# Substitutions in a nanobody designed against a DUF3577 domain-containing protein

The target was a DUF3577 domain-containing protein.

Target sequence: MTNLTNNTVTKQFFDLHTTGIGYLNRIREVKVKNGKPYLSCTIAALRGNCQNAEYTYINCNVTGEKAKSLVEKCIEANKANKKILISFCVGDIYAETFTYSTGVKKGNVGINLKARLLKISSIKIDGELKYSDKIEHLENQSEPQHDEELSNVA

Starting nanobody, numbered sequentially along the chain: QVQLQESGGGSVQAGGSLTLSCAASGYVNNILEMGWFRQAPGKENEGVAAIDVIGGSTTYADSVKGRFTISRDNAKDTVYLRMNSLKPEDTAIYYCASYDTYDGETYEYDYWGQGTQVTVSS

Computed backbone of the complex, before any changes:
């Protein structure tokens, strides 16, 4: 019983995690008929060469409790068209297909990548650092200058 | 909310060229794709061209492939439709449209401009 909670409990769930850096977009609260509303967003994840970056779009339900709080604080910056760059960890990435209903792609099958947003470890808004879990862990939000916009968002 | 404003429509002779513009404003960071549609008198609205805003990938209707080019200004939230070798059949109201994600059960464009008339006379 000694190390079972440490080792066995953590190993009874699969760790399909994906980490990266990307732009946080399309923050929405989705209302459900028979439950709490949930928070959704899209991450434009950066891939490839930094000088000619490409994007992988990941549509996320925000499931981590800290991540929910951080994403909610970004809503006004998103509405103001600010660039919100995050370091993220998503879980359980999978693909769904859909059929385009209009436009030049009508009838074609598209792919929608989905995941659960588990953790945000940093946030930059228009290039300015607004959150870092290293600094918060160390100092409990006592950062003076570059956390002000995140405070205002909250 | 995204607002779309088209410009560049007008009248030309068959074989001529026009370039349409569509400027996006409002919550433009959420836009994933922009496209052009057209509606000729008595016909249904049809897709003409689309461009992925971040990746730049383009798609065209078969009826315009090789004649029309969709492009985006990297520094602006503006897309263009360069229309060459115009035919009377290209006469229509042209609409710019955008959408900001692939979620939900239907994948339709969320925002539309008011349209700009293109008339091609023989």

All structures and outcomes here were computed predictions, and binding was never measured.

## Variant 1

Valine was put in place of Asp100, a CDR3 residue of the binder that rested against target Arg26. This left the predicted hold looser than that of the starting design, which remained the template. Valine could not be placed reliably, but losing a negative charge beside the arginine was a plausible cause.

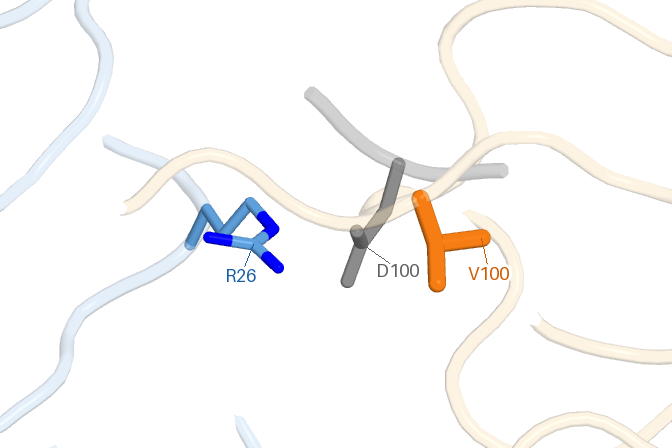
Valine (orange) in place of Asp100 (gray) near target Arg26 (blue), with the variant laid onto the template's pose. Dashes in these pictures mark polar contacts in a single prediction; the description keeps to bonds found in a majority of the models.

## Variant 2

Glutamate was tried in place of the same Asp100, beside target Arg26. Following this substitution, the nanobody was expected to bind about as tightly as the template, which was kept. Glutamate only grazed the arginine, while binder Tyr102 and Tyr107 gained contacts with target Asn112 and Ser101. Compared with valine, this suggested that charge mattered more than exact fit.

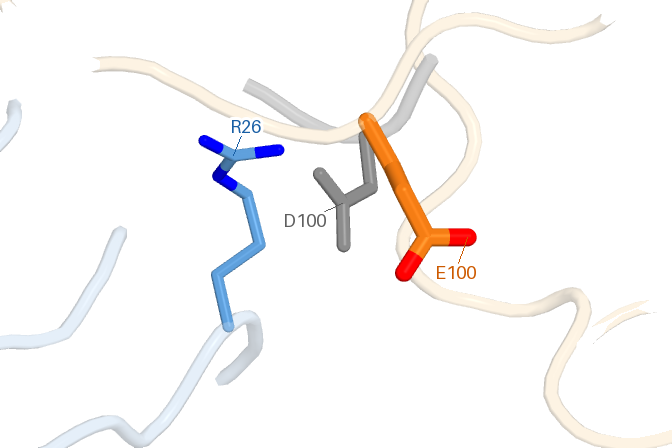
Glutamate in place of Asp100, with target Arg26.

## Variant 3

This variant had aspartate in place of Asn30 in CDR1, with arginine in place of Ile54 and glutamine in place of Gly55 in CDR2. Asn30 had touched target Arg26, Ile54 had lain against target Tyr55 and Tyr57, and Gly55 had scarcely reached the latter.

According to the model, the combination greatly enhanced recognition, and it became the template. Asp30 added a hydrogen bond to target Asn78. Arg54 kept the tyrosine contacts, spread onto target Tyr23 and Ala44, and hydrogen-bonded to target Asn25. Gln55 met target Glu54 and bonded to the backbone of target Tyr55. The broader interface probably helped, although no substitution could be credited alone.

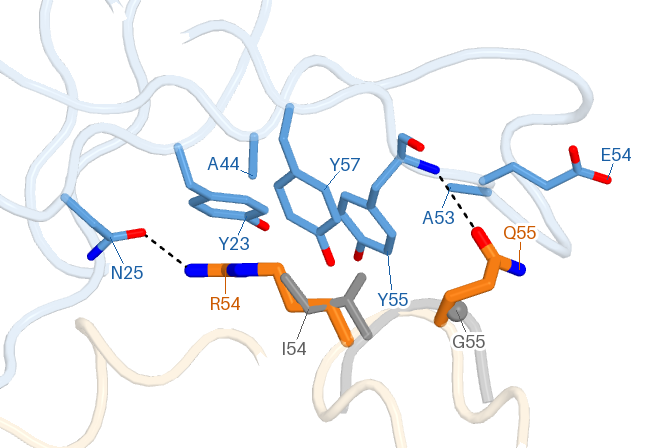
Arginine in place of Ile54 and glutamine in place of Gly55, with target Tyr23, Asn25, Ala44, Glu54, Tyr55 and Tyr57.

## Variant 4

Isoleucine was put in place of Leu32, a CDR1 residue lying against target Tyr57. The prediction was roughly neutral for binding, and the template stood. Isoleucine met the same ring, which apparently accepted either hydrophobic isomer.

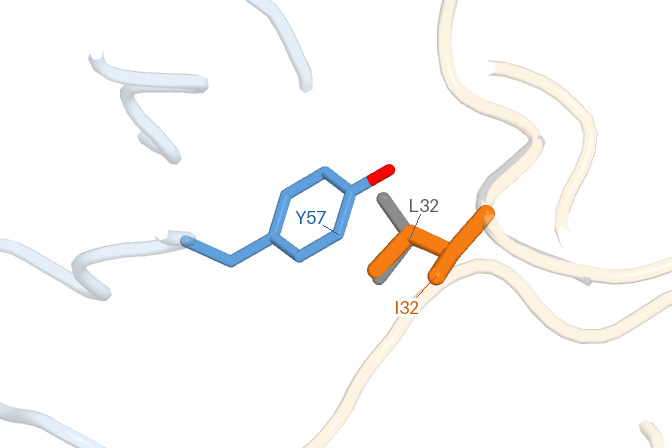
Isoleucine in place of Leu32, with target Tyr57.

## Variant 5

The binder received glutamine in place of Gly26 and aspartate in place of both Glu33 and Glu105. In CDR1, the Gly26 backbone had hydrogen-bonded to target Asn81, and Glu33 had formed a salt bridge with target Lys105. Glu105, in CDR3, had no lasting partner.

Of the two designs, the template was by far the better predicted binder and was retained. Asp33 kept the salt bridge and Asp105 stayed free, but the nanobody shifted, and binder residues 26 to 28 lost contacts with target Lys79 and Asn81. This pointed toward position 26 without isolating it.

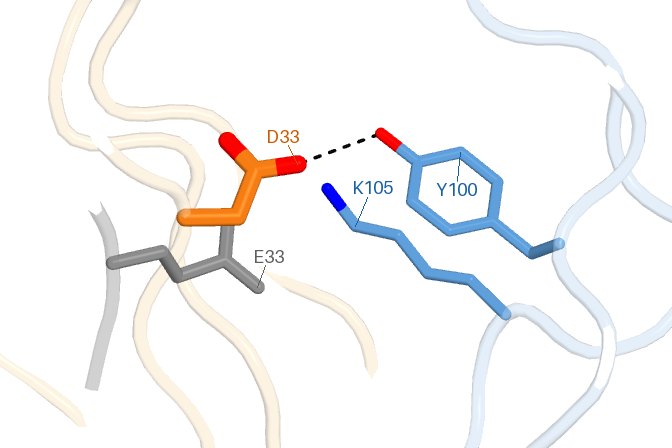
Aspartate in place of Glu33, with target Tyr100 and Lys105.

## Variant 6

Glutamate was put in place of Asp103, a CDR3 residue that brushed target Asn59 and Asn112. The modelled complex showed essentially unchanged binding, so the template was kept. Glutamate only skimmed target Arg26 and Asn112, suggesting that neither acid contributed much in this setting.

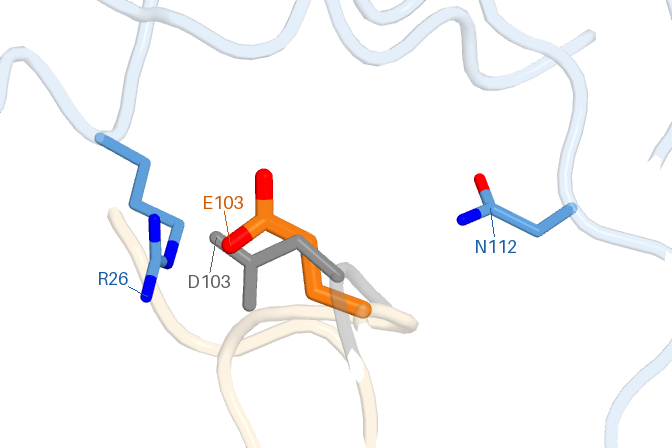
Glutamate in place of Asp103, with target Arg26 and Asn112.

## Variant 7

This variant carried glycine in place of Ala50, glutamate in place of Arg54 and serine in place of Thr101. In CDR2, Ala50 had grazed target Val104 and Arg54 had covered the target's tyrosine patch. In CDR3, Thr101 had hydrogen-bonded to target Arg26.

The substitutions left the predicted hold looser and were dropped. Glu54 retained only target Tyr55, and Ser101 hardly reached target Arg26. An acid may have suited the aromatic patch poorly, but its effect could not be separated from the others.

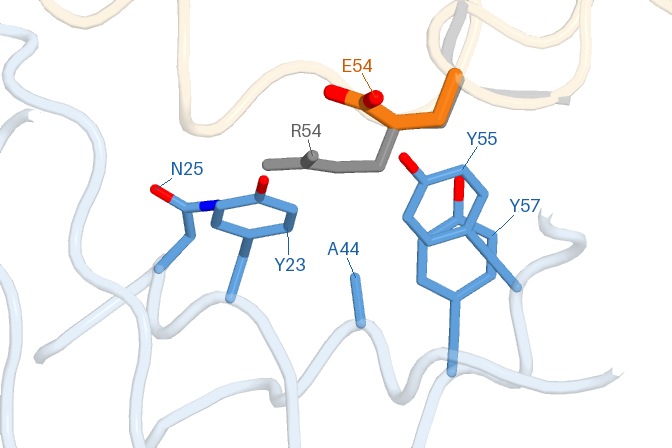
Glutamate in place of Arg54, with target Tyr23, Asn25, Ala44, Tyr55 and Tyr57.

## Variant 8

Histidine was put in place of Gln55, which touched target Glu54 and bonded to the backbone of target Tyr55. The nanobody was then expected to bind far less tightly, and the template stood. Histidine found no stable partner, and CDR1 lost contacts with target Asn25, Asn78 and Asn81. The ring probably could not reproduce the reach and bonding geometry of the flexible amide.

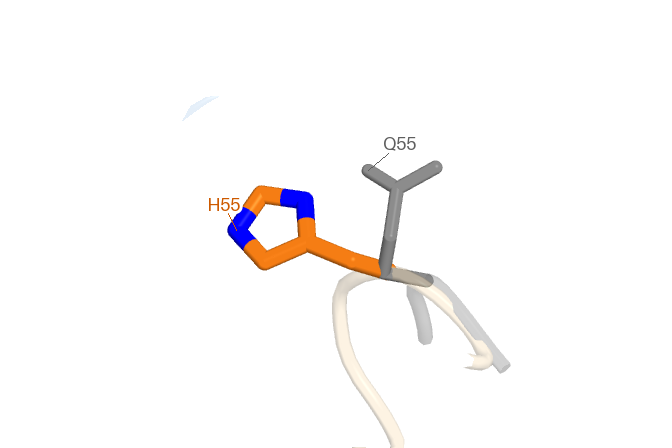
Histidine in place of Gln55, with the template laid onto the variant's pose.

## Variant 9

Threonine was put in place of Gly26, whose backbone bonded to target Asn81. According to the model, this severely impaired recognition, and glycine was kept. No dependable pose emerged to explain why. Glycine can adopt backbone angles that are difficult for other residues, and CDR1 may have needed that freedom.

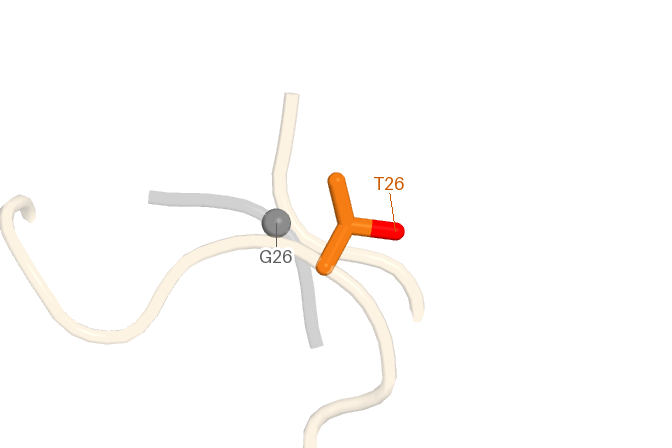
Threonine in place of Gly26, with the variant laid onto the template's pose.

## Variant 10

Glutamate was put in place of Asp52, a CDR2 residue hydrogen-bonded to target Tyr57. The substitution was a winner for predicted binding, and the variant became the template. Glutamate lost that bond and formed no steady replacement, so the contacts did not explain the gain.

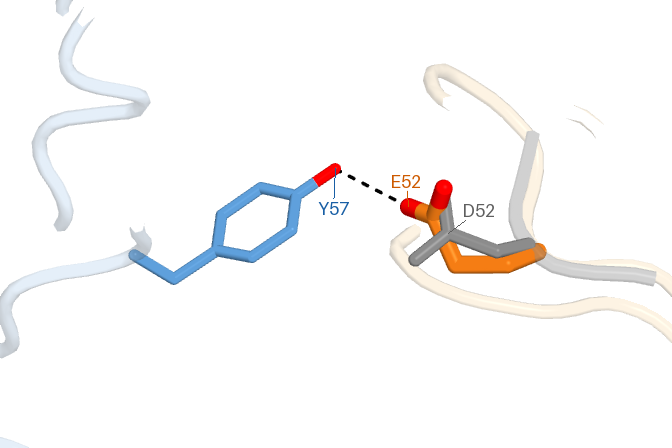
Glutamate in place of Asp52, with target Tyr57.

## Variant 11

Glutamate was again put in place of Asp103, which had no persistent target contact in this template. Neither design was clearly the better predicted binder, so aspartate stayed. Glutamate formed a salt bridge with target Arg28, but the cost of shedding water may have offset the attraction.

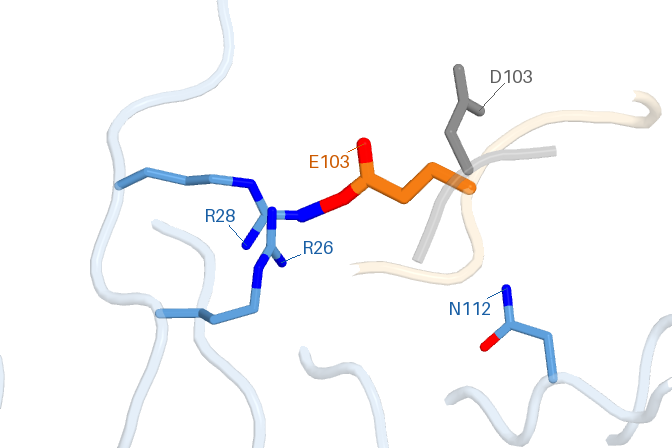
Glutamate in place of Asp103, with target Arg26, Arg28 and Asn112.

## Variant 12

Glutamate was put in place of Tyr107 in CDR3. The tyrosine had lain against target Phe98 and Tyr100, its backbone paired with target Thr99 and Ser101. The modelled complex showed about the same binding, and the template was kept. Glu107 retained only backbone bonding to target Ser101, suggesting that the aromatic ring was dispensable.

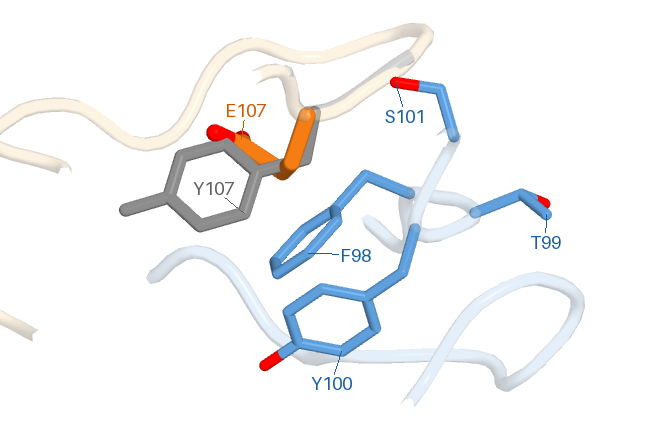
Glutamate in place of Tyr107, with target Phe98, Thr99, Tyr100 and Ser101.

## Variant 13

Valine was next put in place of Tyr107, alongside target residues 98 to 101. This left the predicted hold tighter, and the variant became the template. Valine preserved the backbone pairing and the contact with target Phe98, while binder Tyr99, Thr101 and Tyr102 settled against target Tyr100, Arg26 and Asn112, respectively. Being small and β-branched, valine may have favored an extended backbone and made room for its neighbors, whereas glutamate had given up much of the pairing.

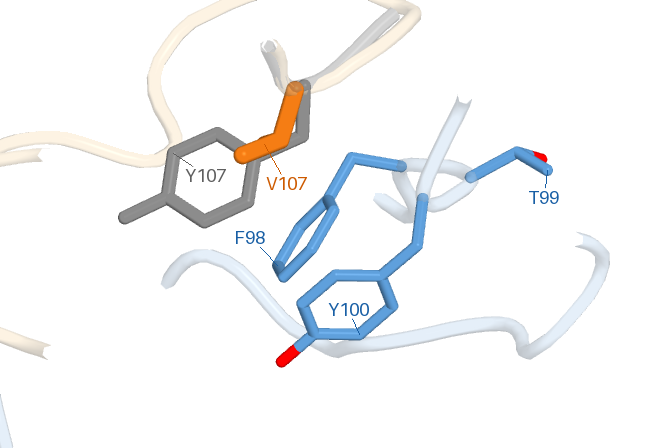
Valine in place of Tyr107, with target Phe98, Thr99 and Tyr100.

## Variant 14

Arginine was put in place of Asp30, which touched target Asn25 and hydrogen-bonded to target Asn78 and the Arg26 backbone. Following this substitution, the nanobody was expected to bind far more weakly, and the template stood. Arg30 lost those bonds and only brushed target Arg26. Its bulk and its positive charge beside another arginine were both likely causes.

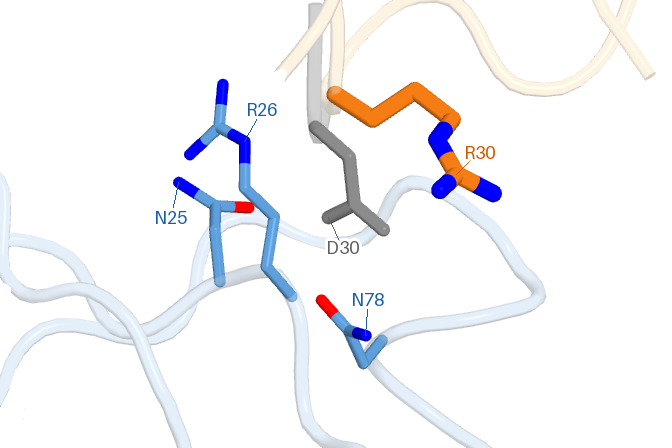
Arginine in place of Asp30, with target Asn25, Arg26 and Asn78.

## Variant 15

The binder received phenylalanine in place of Gly26 and isoleucine in place of both Leu32 and Tyr102. Gly26 had bonded to target Asn81, Leu32 had touched target Tyr57, and Tyr102, in CDR3, had rested on target Phe98 and Asn112.

The combination was a heavy loser for predicted binding and was discarded. Both isoleucines kept their predecessors' packing, but Phe26 lost the backbone bond to target Asn81. Since Ile32 alone had been neutral and Thr26 alone harmful, position 26 was the likeliest cause, though Ile102 could not be excluded.

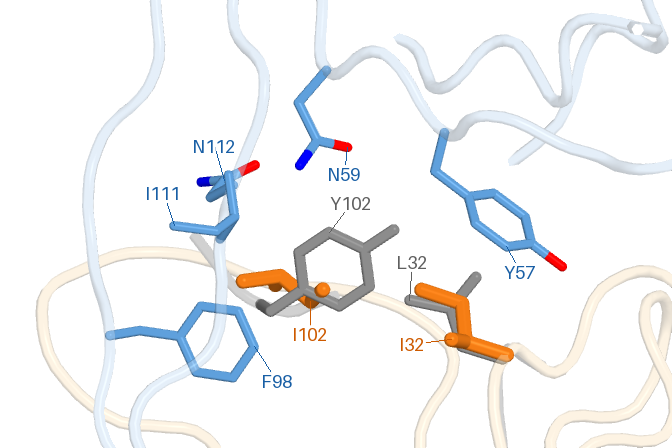
Isoleucine in place of both Tyr102 and Leu32, with target Tyr57, Asn59, Phe98, Ile111 and Asn112.

## Variant 16

Leucine was put in place of Arg54, which contacted target Tyr23, Asn25, Ala44, Tyr55 and Tyr57. According to the model, recognition probably remained intact, and the template was kept. Leucine touched only target Tyr55 and Tyr57, implying that covering these rings mattered more than arginine's charge or longer reach.

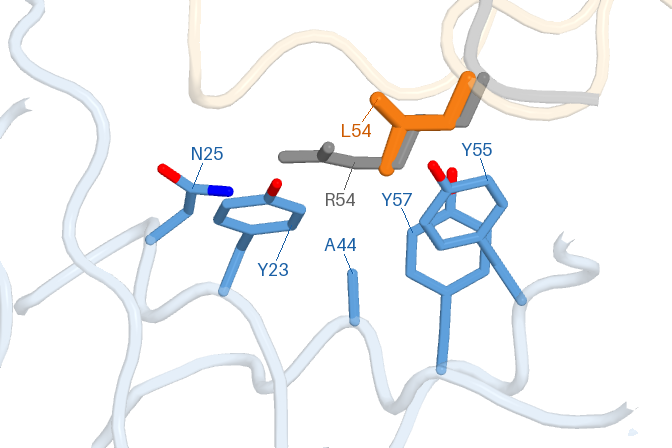
Leucine in place of Arg54, with target Tyr23, Asn25, Ala44, Tyr55 and Tyr57.

## Variant 17

This variant had histidine in place of Gly26, valine in place of Arg54 and phenylalanine in place of Val107. The old residues had engaged the target at Asn81, the tyrosine patch and the segment from Phe98 to Ser101, respectively.

Of the two designs, the template was much the better predicted binder and was retained. The nanobody moved, and although His26 bonded to target Asn81, binder residues 27 to 29 lost contacts with target Lys79 and Asn81. Val54 still covered target Tyr55 and Tyr57, while Phe107 lost backbone pairing. Replacing the glycine was again suspect, but the other substitutions may have contributed.

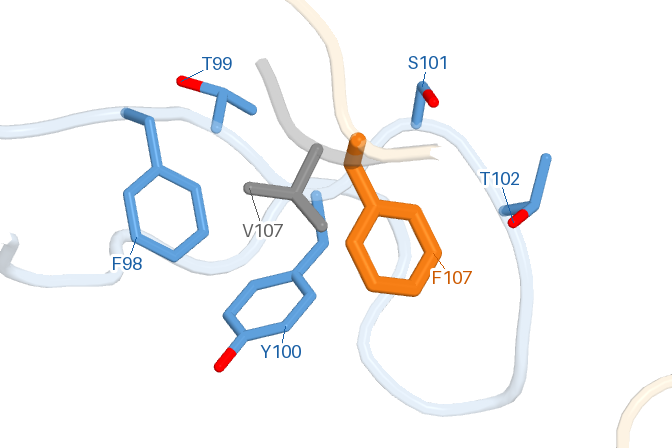
Phenylalanine in place of Val107, with target Phe98, Thr99, Tyr100, Ser101 and Thr102.

## What the predictions favored

Variant 13 was the best design overall, with a confidently modelled interface and far better predicted binding than the start. It carried Asp30, Glu52, Arg54, Gln55 and Val107.

Final sequence: QVQLQESGGGSVQAGGSLTLSCAASGYVNDILEMGWFRQAPGKENEGVAAIEVRQGSTTYADSVKGRFTISRDNAKDTVYLRMNSLKPEDTAIYYCASYDTYDGETVEYDYWGQGTQVTVSS

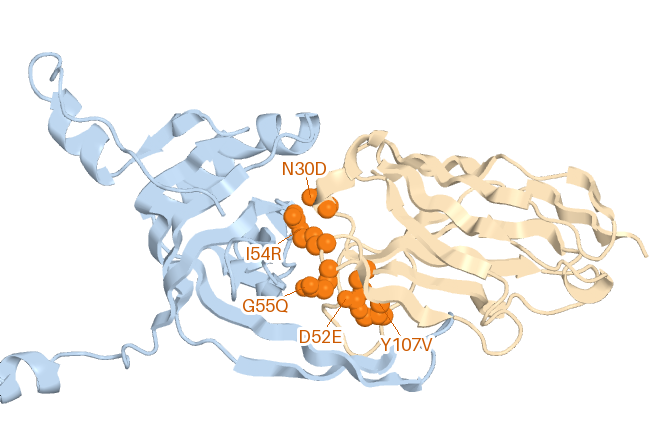
The final complex, with the target pale blue, the binder pale orange and the side chains that differ from the start as orange spheres.

In CDR1, the predictions favored glycine at 26, where the loop ran past target Lys79 and Asn81, and a short hydrogen-bonding residue, aspartate, at 30 beside target Arg26. Either leucine or isoleucine served at 32. In CDR2, they favored arginine or leucine at 54 to cover target Tyr55 and Tyr57, glutamine at 55 to reach the target backbone and, for unclear reasons, glutamate at 52. In CDR3, they favored an acid at 100 near target Arg26 and valine at 107, its backbone paired with target Thr99 and Ser101. Either acid served at 103.

The substitutions to avoid, by these predictions, were replacements of Gly26, arginine at 30, histidine at 55 and valine at 100.